Researcher: The target is the PTS system lactose-specific EIIA component: MDTYPDMVSFSILKNARQAKDLAYKALKKAKDGELEEARRLLSISDAACSAAQQAETELLTFDMTGREHVREHSRDHLMSSILATELVHEMVEKYHSEND

The starting binder is a nanobody, numbered sequentially along its chain: EVQLVESGGGLVKPGGSLRLSCAASGFSFMLFQMAWFRQAPGKEREFVSAILISGLTKYVDSVKGRFTISRDNAKNSLYLQMNSLRAEDTAVYYCAAARRFSYSEDDVDYWGQGTLVTVSS

Modelled complex:
Amino acid sequence: MDTYPDMVSFSILKNARQAKDLAYKALKKAKDGELEEARRLLSISDAACSAAQQAETELLTFDMTGREHVREHSRDHLMSSILATELVHEMVEKYHSEND
Amino acid sequence: EVQLVESGGGLVKPGGSLRLSCAASGFSFMLFQMAWFRQAPGKEREFVSAILISGLTKYVDSVKGRFTISRDNAKNSLYLQMNSLRAEDTAVYYCAAARRFSYSEDDVDYWGQGTLVTVSS
């Protein structure tokens, strides 16, 4: 944890968790009819995803030989969060359509 | 260091087929929404097709049923199979990578240099 690549990996995981948490909160707001707040939360989730992806791109520049699991772990969590945010975006649009 | 290199363009007669490829490097291909855009002479660049990290595909209406987008994450490659080509499909085709999917070119993070497709009698 004390090397710069480990710090970058932690930043990816932190942003990925934040993005996923925000996506779930946005879904709850959309189910409650608060579509403006749901979209605001999704915007913040998108920014967290983008920050994590920039960090993940930076992580690729380091020699991680023998430590590929660190990069793969953070990438897999990031992928999970991007997928969650993608799905919630689609669901929020469905709730908008149904509540009109 | 990020590169998107398109290939497979060329001259083809109406009704013909072409397959475009895009080789990606310098980023984690599997984490990006991938897309094709095209720009006809004198027109703005327009969305053609996208494939999301989930595998969900999207197409502009004018190419549905004729074009098929696909990706191979193991090869860091994006493809566009173009069948039943028409003169209106003549354009420079661009590979695009984005952190977030959008129909708008304004949200694209990385662009290729493009490959020319000419559909002519």
């Amino acid at each position: 944890m004390d090397t710069y690549p480990d710090m970058v990996s932690f930043s990816i995981l932190k942003n990925a968790r934040q993005a996923k948490d925000l996506a779930y909160k946005a879904l709850k707001k959309a189910k409650d009819g608060e579509l403006e707040e749901a979209r605001r939360l999704l915007s913040i989730s998108d920014a967290a995803c983008s920050a994590a992806q920039q960090a993940e791109t930076e992580l690729l520049t380091f020699d991680m030989t023998g430590r590929e699991h660190v990069r793969e772990h953070s990438r897999d969590h990031l992928m999970s969060s991007i997928l969650a945010t993608e799905l919630v975006h689609e669901m929020v649009e469905k709730y908008h359509s149904e509540n009109d | 260091e990020v590169q998107l290199v398109e290939s497979g363009g060329g001259l083809v007669k109406p009704g013909g087929s072409l397959r475009l490829s895009c080789a990606a490097s310098g980023f984690s291909f599997m984490l990006f929404q991938m897309a094709w855009f095209r720009q006809a002479p004198g027109k703005e660049r327009e969305f053609v097709s996208a494939i999301l990290i989930s595998g969900l595909t999207k197409y502009v209406d004018s190419v549905k049923g004729r074009f098929t987008i696909s990706r191979d994450n193991a090869k860091n490659s994006l493809y566009l199979q173009m069948n039943s080509l028409r003169a209106e499909d003549t354009a420079v085709y661009y590979c695009a990578a984005a952190r977030r999917f959008s129909y708008s070119e304004d949200d694209v993070d990385y662009w290729g240099q493009g490959t020319l497709v000419t559909v002519s009698s």

How does it sit?

Modeller: All structures and outcomes here are computed, not measured. The nanobody lies across the target's helices. In CDR1, Ser28 hydrogen-bonds to target Glu56, while Met30 and Leu31 cover a patch around target Met79. In CDR2, Ile53 rests on target Ile82 and Leu83, Ser54 hydrogen-bonds to target Glu86, and Lys58 pairs with target Glu90. In CDR3, Arg99 lies against target Ser50 and Gln53, and Arg100 pairs with target Asp46.

Researcher: What does mutating binder arginine 100 to alanine do to predicted binding?

Modeller: Decline, and a large one. Arg100 lies against target Asp46 and forms a salt bridge with it. Alanine has neither the reach nor the charge, and the design finds no reliable placement, suggesting that this pair anchors CDR3.

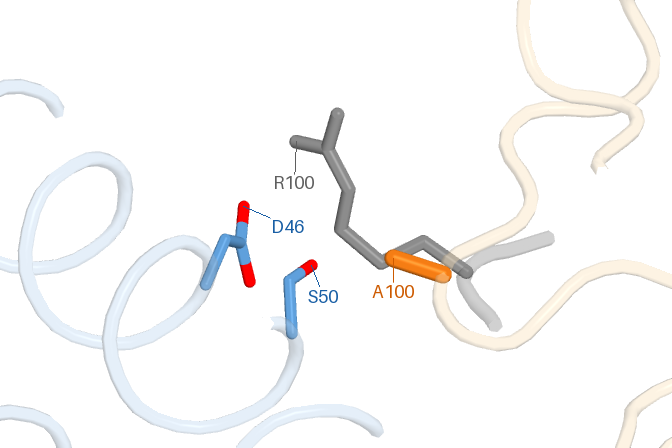
Arginine 100 (gray) to alanine (orange), overlaid on the earlier pose, with target Asp46 and Ser50 (blue). Here and below, any dashes link polar atoms that lie close in one sampled model; the text counts only contacts that most of the models share.

Researcher: Could glutamine 33 to arginine strengthen the starting binder's hold?

Modeller: Yes, predicted binding improves, and this becomes the current lead. Gln33 only grazes target Ile82 and Glu86. The longer, positive arginine forms a salt bridge with that glutamate, which probably explains the gain.

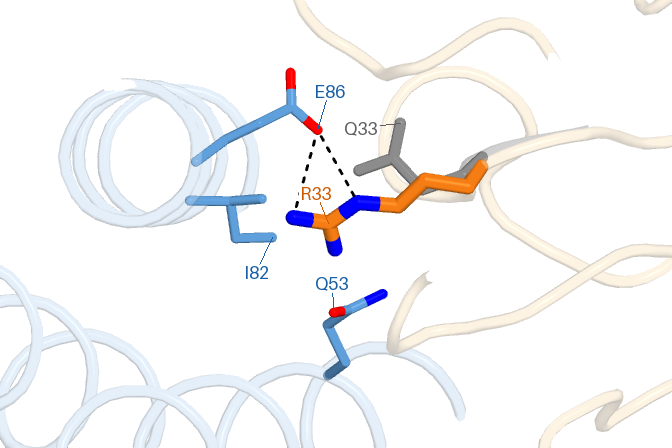
Glutamine 33 to arginine, with target Gln53, Ile82 and Glu86.

Researcher: If we mutate serine 28 to threonine, isoleucine 53 to valine and arginine 99 to phenylalanine, should the binder improve?

Modeller: Yes, improvement is expected, and all three join the current lead. Thr28 keeps the hydrogen bond to target Glu56 and adds contact with target Arg75. Val53 gives up target Leu83, while the Phe99 ring spreads over target Cys49, Ser50, Gln53 and Ile82. Binder Leu31 and Arg100 lose some contact. Broader packing may help, but no mutation can be credited alone.

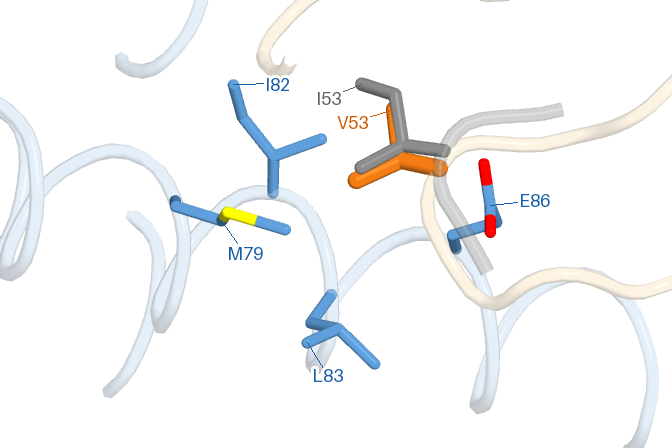
Isoleucine 53 to valine, with target Met79, Ile82, Leu83 and Glu86.

Researcher: Will the target be held less tightly after mutating binder arginine 33 to glutamine, valine 53 to isoleucine and phenylalanine 99 to arginine?

Modeller: Yes, much less tightly in the prediction. These reversions restore some earlier contacts, but the salt bridge to target Glu86 becomes a hydrogen bond and the ring's broad packing disappears. Binder Thr28 alone apparently cannot sustain the gains.

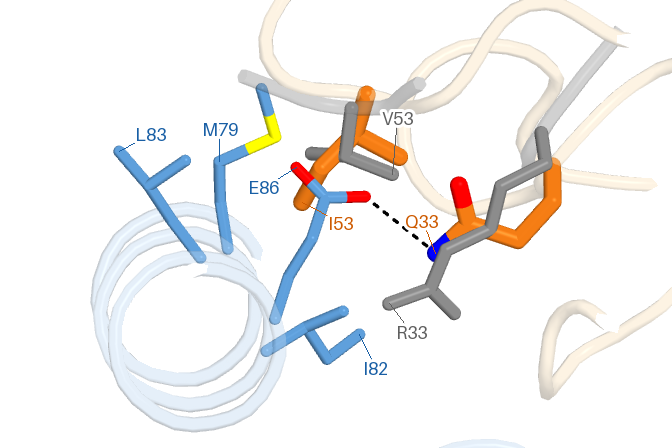
Valine 53 to isoleucine and arginine 33 to glutamine, with target Met79, Ile82, Leu83 and Glu86.

Researcher: Briefly, what is the binding consequence of methionine 30 to serine?

Modeller: Essentially none is predicted, so the current lead stands. Binder Met30 rests on target Met79, which the small serine hardly reaches, while binder Arg100 regains packing against target Asp46. The methionine's contact seems dispensable.

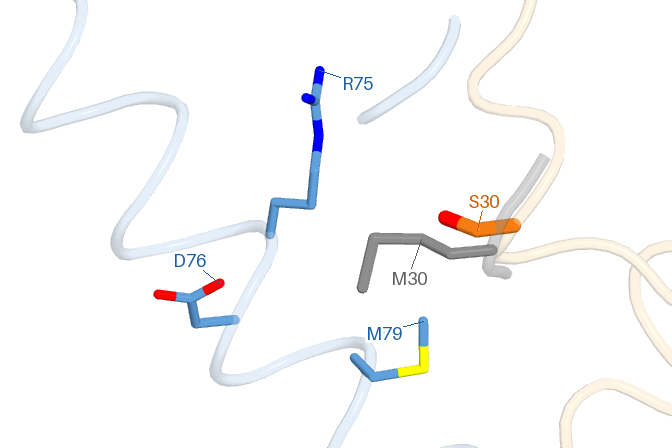
Methionine 30 to serine, with target Arg75, Asp76 and Met79.

Researcher: Could valine 53 to leucine boost the binder's affinity?

Modeller: No, predicted binding stays level, and valine remains. Leucine loses target Met79 but keeps contact with target Ile82 and the backbone hydrogen bond to target Glu86, which may be enough here.

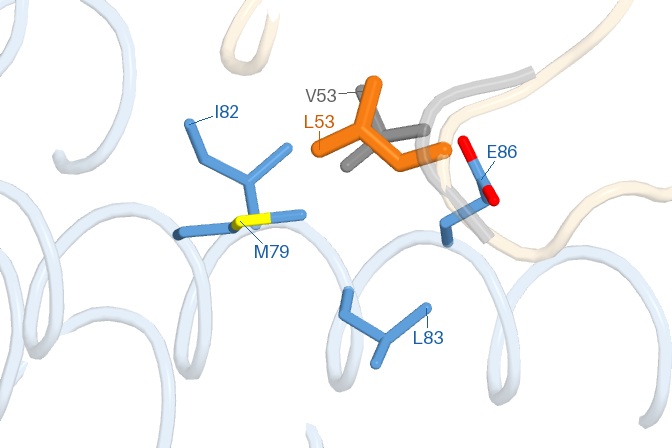
Valine 53 to leucine, with target Met79, Ile82, Leu83 and Glu86.

Researcher: Should we expect a better binder from methionine 30 to tryptophan?

Modeller: No, expect no meaningful change, so methionine stays. The larger ring reaches target Arg75 as well as Met79, and hydrogen bonds to target Gln53 appear elsewhere. However, binder Thr28 and Phe99 lose packing, so gains and losses may cancel.

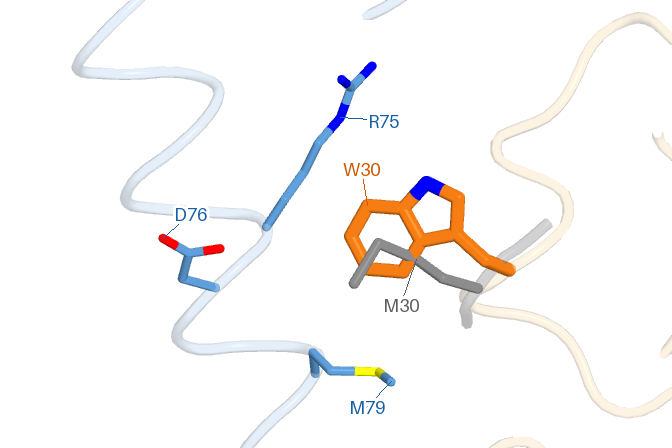
Methionine 30 to tryptophan, with target Arg75, Asp76 and Met79.

Researcher: Will the binder's grip loosen after leucine 31 to serine?

Modeller: Yes, predicted binding is far weaker. Leucine nestles among target Glu56, Leu78, Met79 and Ile82. Small, polar serine only skims this largely hydrophobic patch, probably leaving it poorly filled. Binder Thr28 also loses its hold on target Glu56 and Arg75.

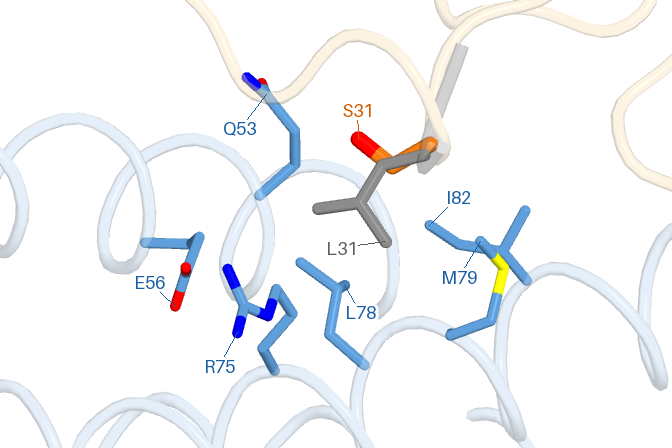
Leucine 31 to serine, with target Gln53, Glu56, Arg75, Leu78, Met79 and Ile82.

Researcher: How would you sum up binder arginine 33 to tryptophan?

Modeller: A steep decline in predicted binding. The salt bridge to target Glu86 vanishes, and the neutral ring makes no lasting contact with the target. Bulk seems a poor substitute for charge.

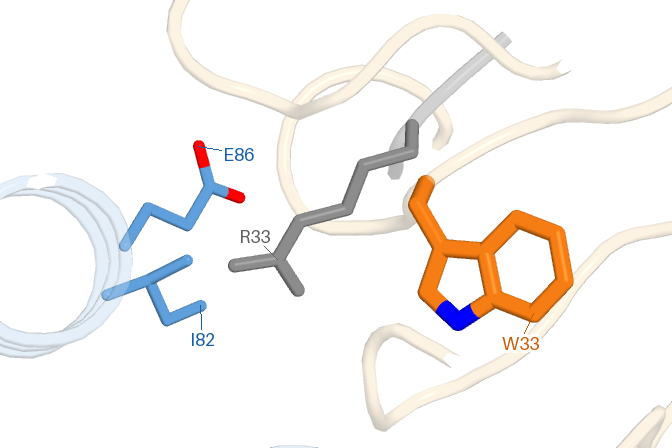
Arginine 33 to tryptophan, with target Ile82 and Glu86.

Researcher: Could leucine 31 to phenylalanine tighten binding?

Modeller: No, it is predicted to stay about the same, and leucine is kept. Binder Phe31 covers the same patch and adds target Arg75, which binder Thr28 releases. Set beside the serine design, this suggests that the position needs hydrophobic bulk but tolerates different shapes.

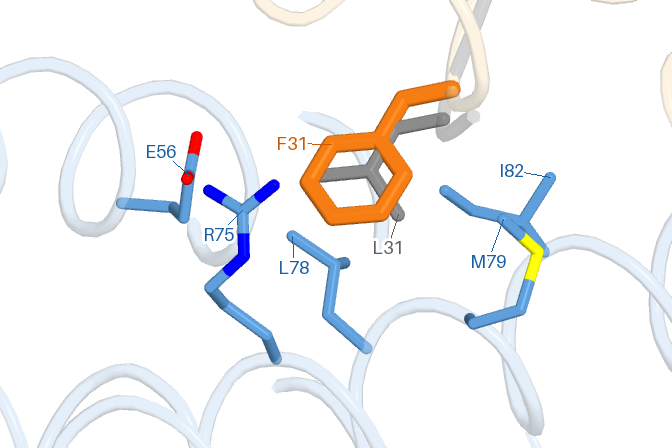
Leucine 31 to phenylalanine, with target Glu56, Arg75, Leu78, Met79 and Ile82.

Researcher: If we introduce methionine 30 to phenylalanine, valine 53 to isoleucine and leucine 56 to isoleucine, should the binder improve?

Modeller: No, expect a decline. Phe30 adds contact with target Arg75, Ile53 keeps valine's partners, and Ile56 touches target Glu90 just as leucine does. The contacts do not explain the drop.

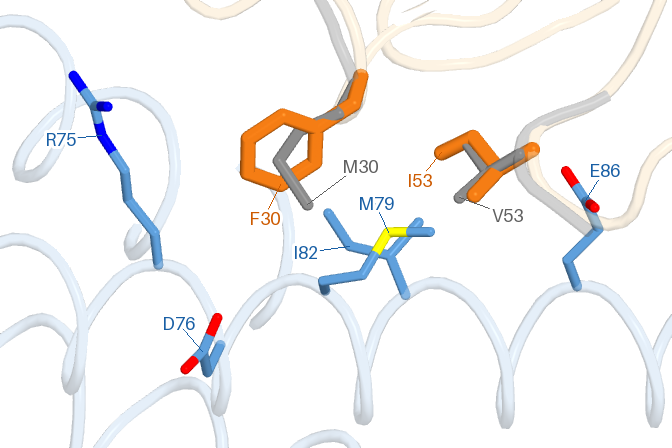
Valine 53 to isoleucine and methionine 30 to phenylalanine, with target Arg75, Met79, Ile82 and Glu86.

Researcher: Will binding weaken after phenylalanine 32 to arginine, valine 53 to aspartate and leucine 56 to proline?

Modeller: Yes, greatly in the prediction, which yields no dependable bound arrangement. In the current lead, these residues respectively brush target Gln53, cover target Met79 and Ile82, and touch target Glu90. Aspartate would put negative charge on a hydrophobic surface near target Glu86, and proline might distort the loop, but their effects cannot be separated.

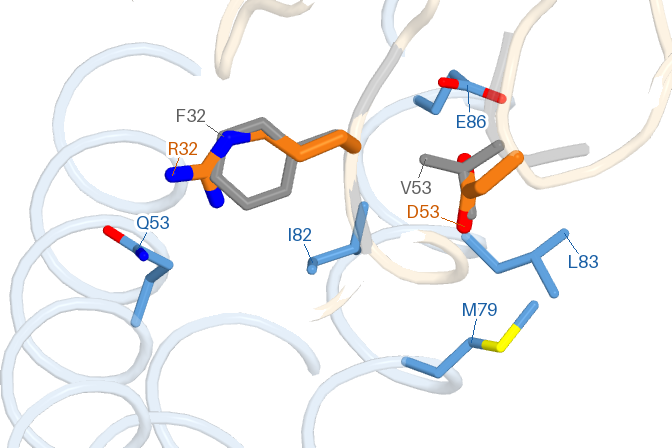
Valine 53 to aspartate and phenylalanine 32 to arginine, overlaid on the earlier pose, with target Gln53, Met79, Ile82 and Glu86.

Researcher: What follows from methionine 30 to tryptophan, leucine 31 to methionine and serine 54 to glycine in the binder?

Modeller: Decline, as modelled. Trp30 keeps target Met79, Met31 loses it, and Gly54 retains only the backbone hydrogen bond to target Glu86. Binder Thr28 also disengages. Since tryptophan alone is tolerated, the other mutations or the combination are likelier causes.

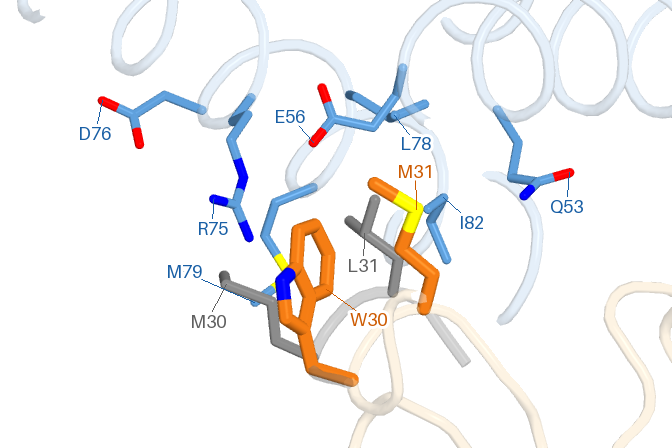
Leucine 31 to methionine and methionine 30 to tryptophan, with target Glu56, Arg75, Leu78, Met79 and Ile82.

Researcher: Could threonine 28 to arginine raise the binder's affinity?

Modeller: No, predicted binding falls sharply. Arginine replaces the hydrogen bond to target Glu56 with a salt bridge and reaches target Leu60, but its charge sits close to target Arg75. Binder Leu31 also loses contact with that glutamate. Repulsion and disturbed packing may outweigh the new pairing.

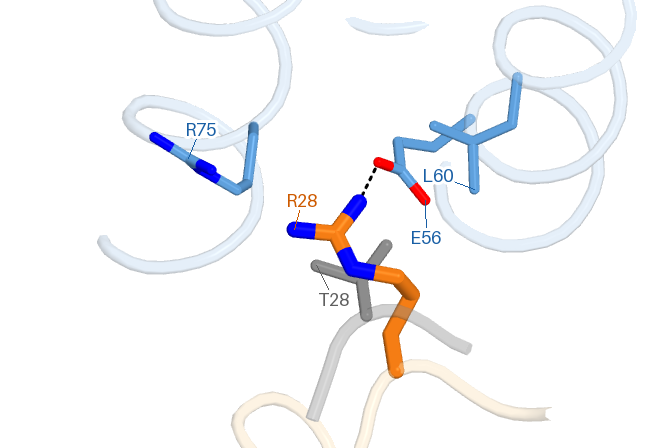
Threonine 28 to arginine, with target Glu56, Leu60 and Arg75.

Researcher: Should arginine 33 to phenylalanine, valine 53 to isoleucine and serine 54 to arginine improve the binder?

Modeller: No, expect a large decline. Phe33 touches target Glu86 without a salt bridge, and binder positions 53 and 54 lose their hydrogen bonds to it. Binder Phe99 also sheds some packing. Stripping the glutamate of its polar partners is a plausible cause.

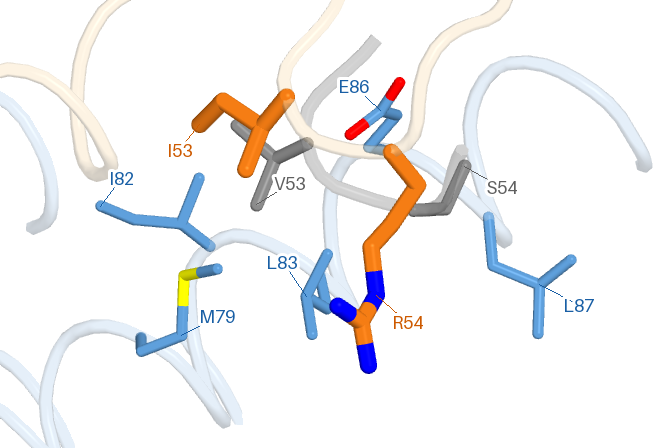
Valine 53 to isoleucine and serine 54 to arginine, with target Met79, Ile82, Leu83, Glu86 and Leu87.

Researcher: Will the target be bound less tightly after binder alanine 98 to methionine?

Modeller: No, more tightly in the prediction, making this the current lead. Neither side chain makes lasting contact with the target, although nearby binder Arg100 regains packing against target Asp46. Methionine may support the loop's shape, but the Ser30 design regains that packing without benefit, so the cause is uncertain.

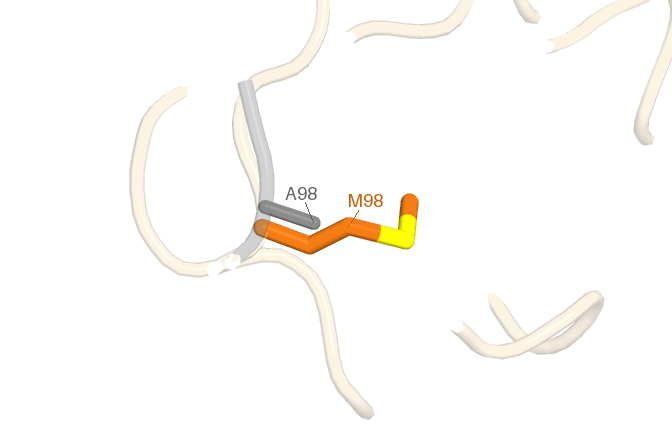
Alanine 98 to methionine, with no target residue near enough to draw.

Researcher: In short, what does binder arginine 33 to histidine do?

Modeller: Predicted binding declines. Histidine, shorter and mostly uncharged, touches target Glu86 without the salt bridge. Binder Leu31 gains contacts while Met30 and Phe99 lose some, but the missing charge pair is common to every replacement of Arg33.

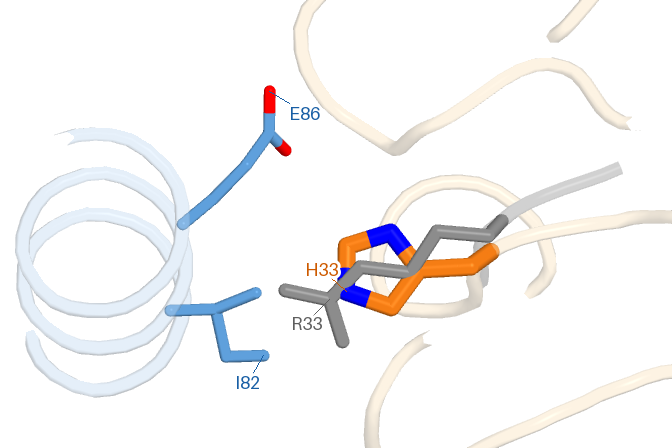
Arginine 33 to histidine, with target Ile82 and Glu86.

Researcher: Which design is best overall?

Modeller: The one carrying Thr28, Arg33, Val53, Met98 and Phe99: EVQLVESGGGLVKPGGSLRLSCAASGFTFMLFRMAWFRQAPGKEREFVSAILVSGLTKYVDSVKGRFTISRDNAKNSLYLQMNSLRAEDTAVYYCAAMFRFSYSEDDVDYWGQGTLVTVSS

It is predicted to bind far better than the start, with a confidently modelled interface.

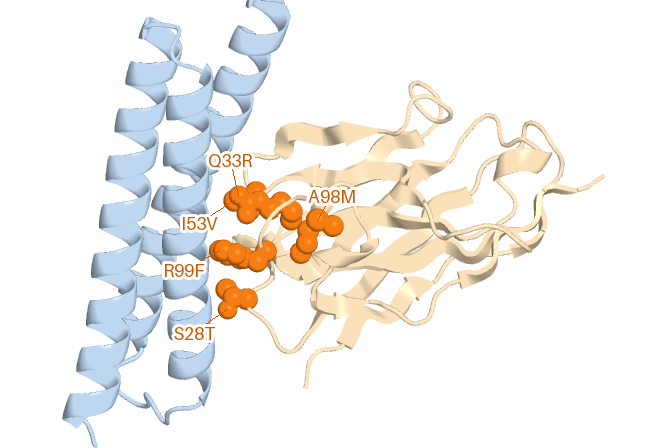
The final complex, with the target pale blue, the binder pale orange and side chains that differ from the start as orange spheres.

Researcher: What does this target want from a binder?

Modeller: The predictions favor positive side chains facing its acidic residues, especially binder Arg33 at target Glu86 and binder Arg100 at target Asp46. Binder Lys58 pairs similarly with target Glu90, though its contribution is untested. They also favor keeping the hydrogen bonds from binder Ser54 to target Glu86 and from binder Thr28 to target Glu56.

The patch around target Leu78, Met79 and Ile82 suits hydrophobic binder residues: leucine or phenylalanine at 31, and valine or leucine at 53. Binder Phe99 extends that packing, Met98 may help indirectly, and position 30 tolerates small or large side chains.

In the binder, the predictions argue against removing the charge at 33 or 100, a small polar residue at 31, and arginine at 28 beside target Arg75. Aspartate at 53 and proline at 56 are also suspect, though seen only in combination.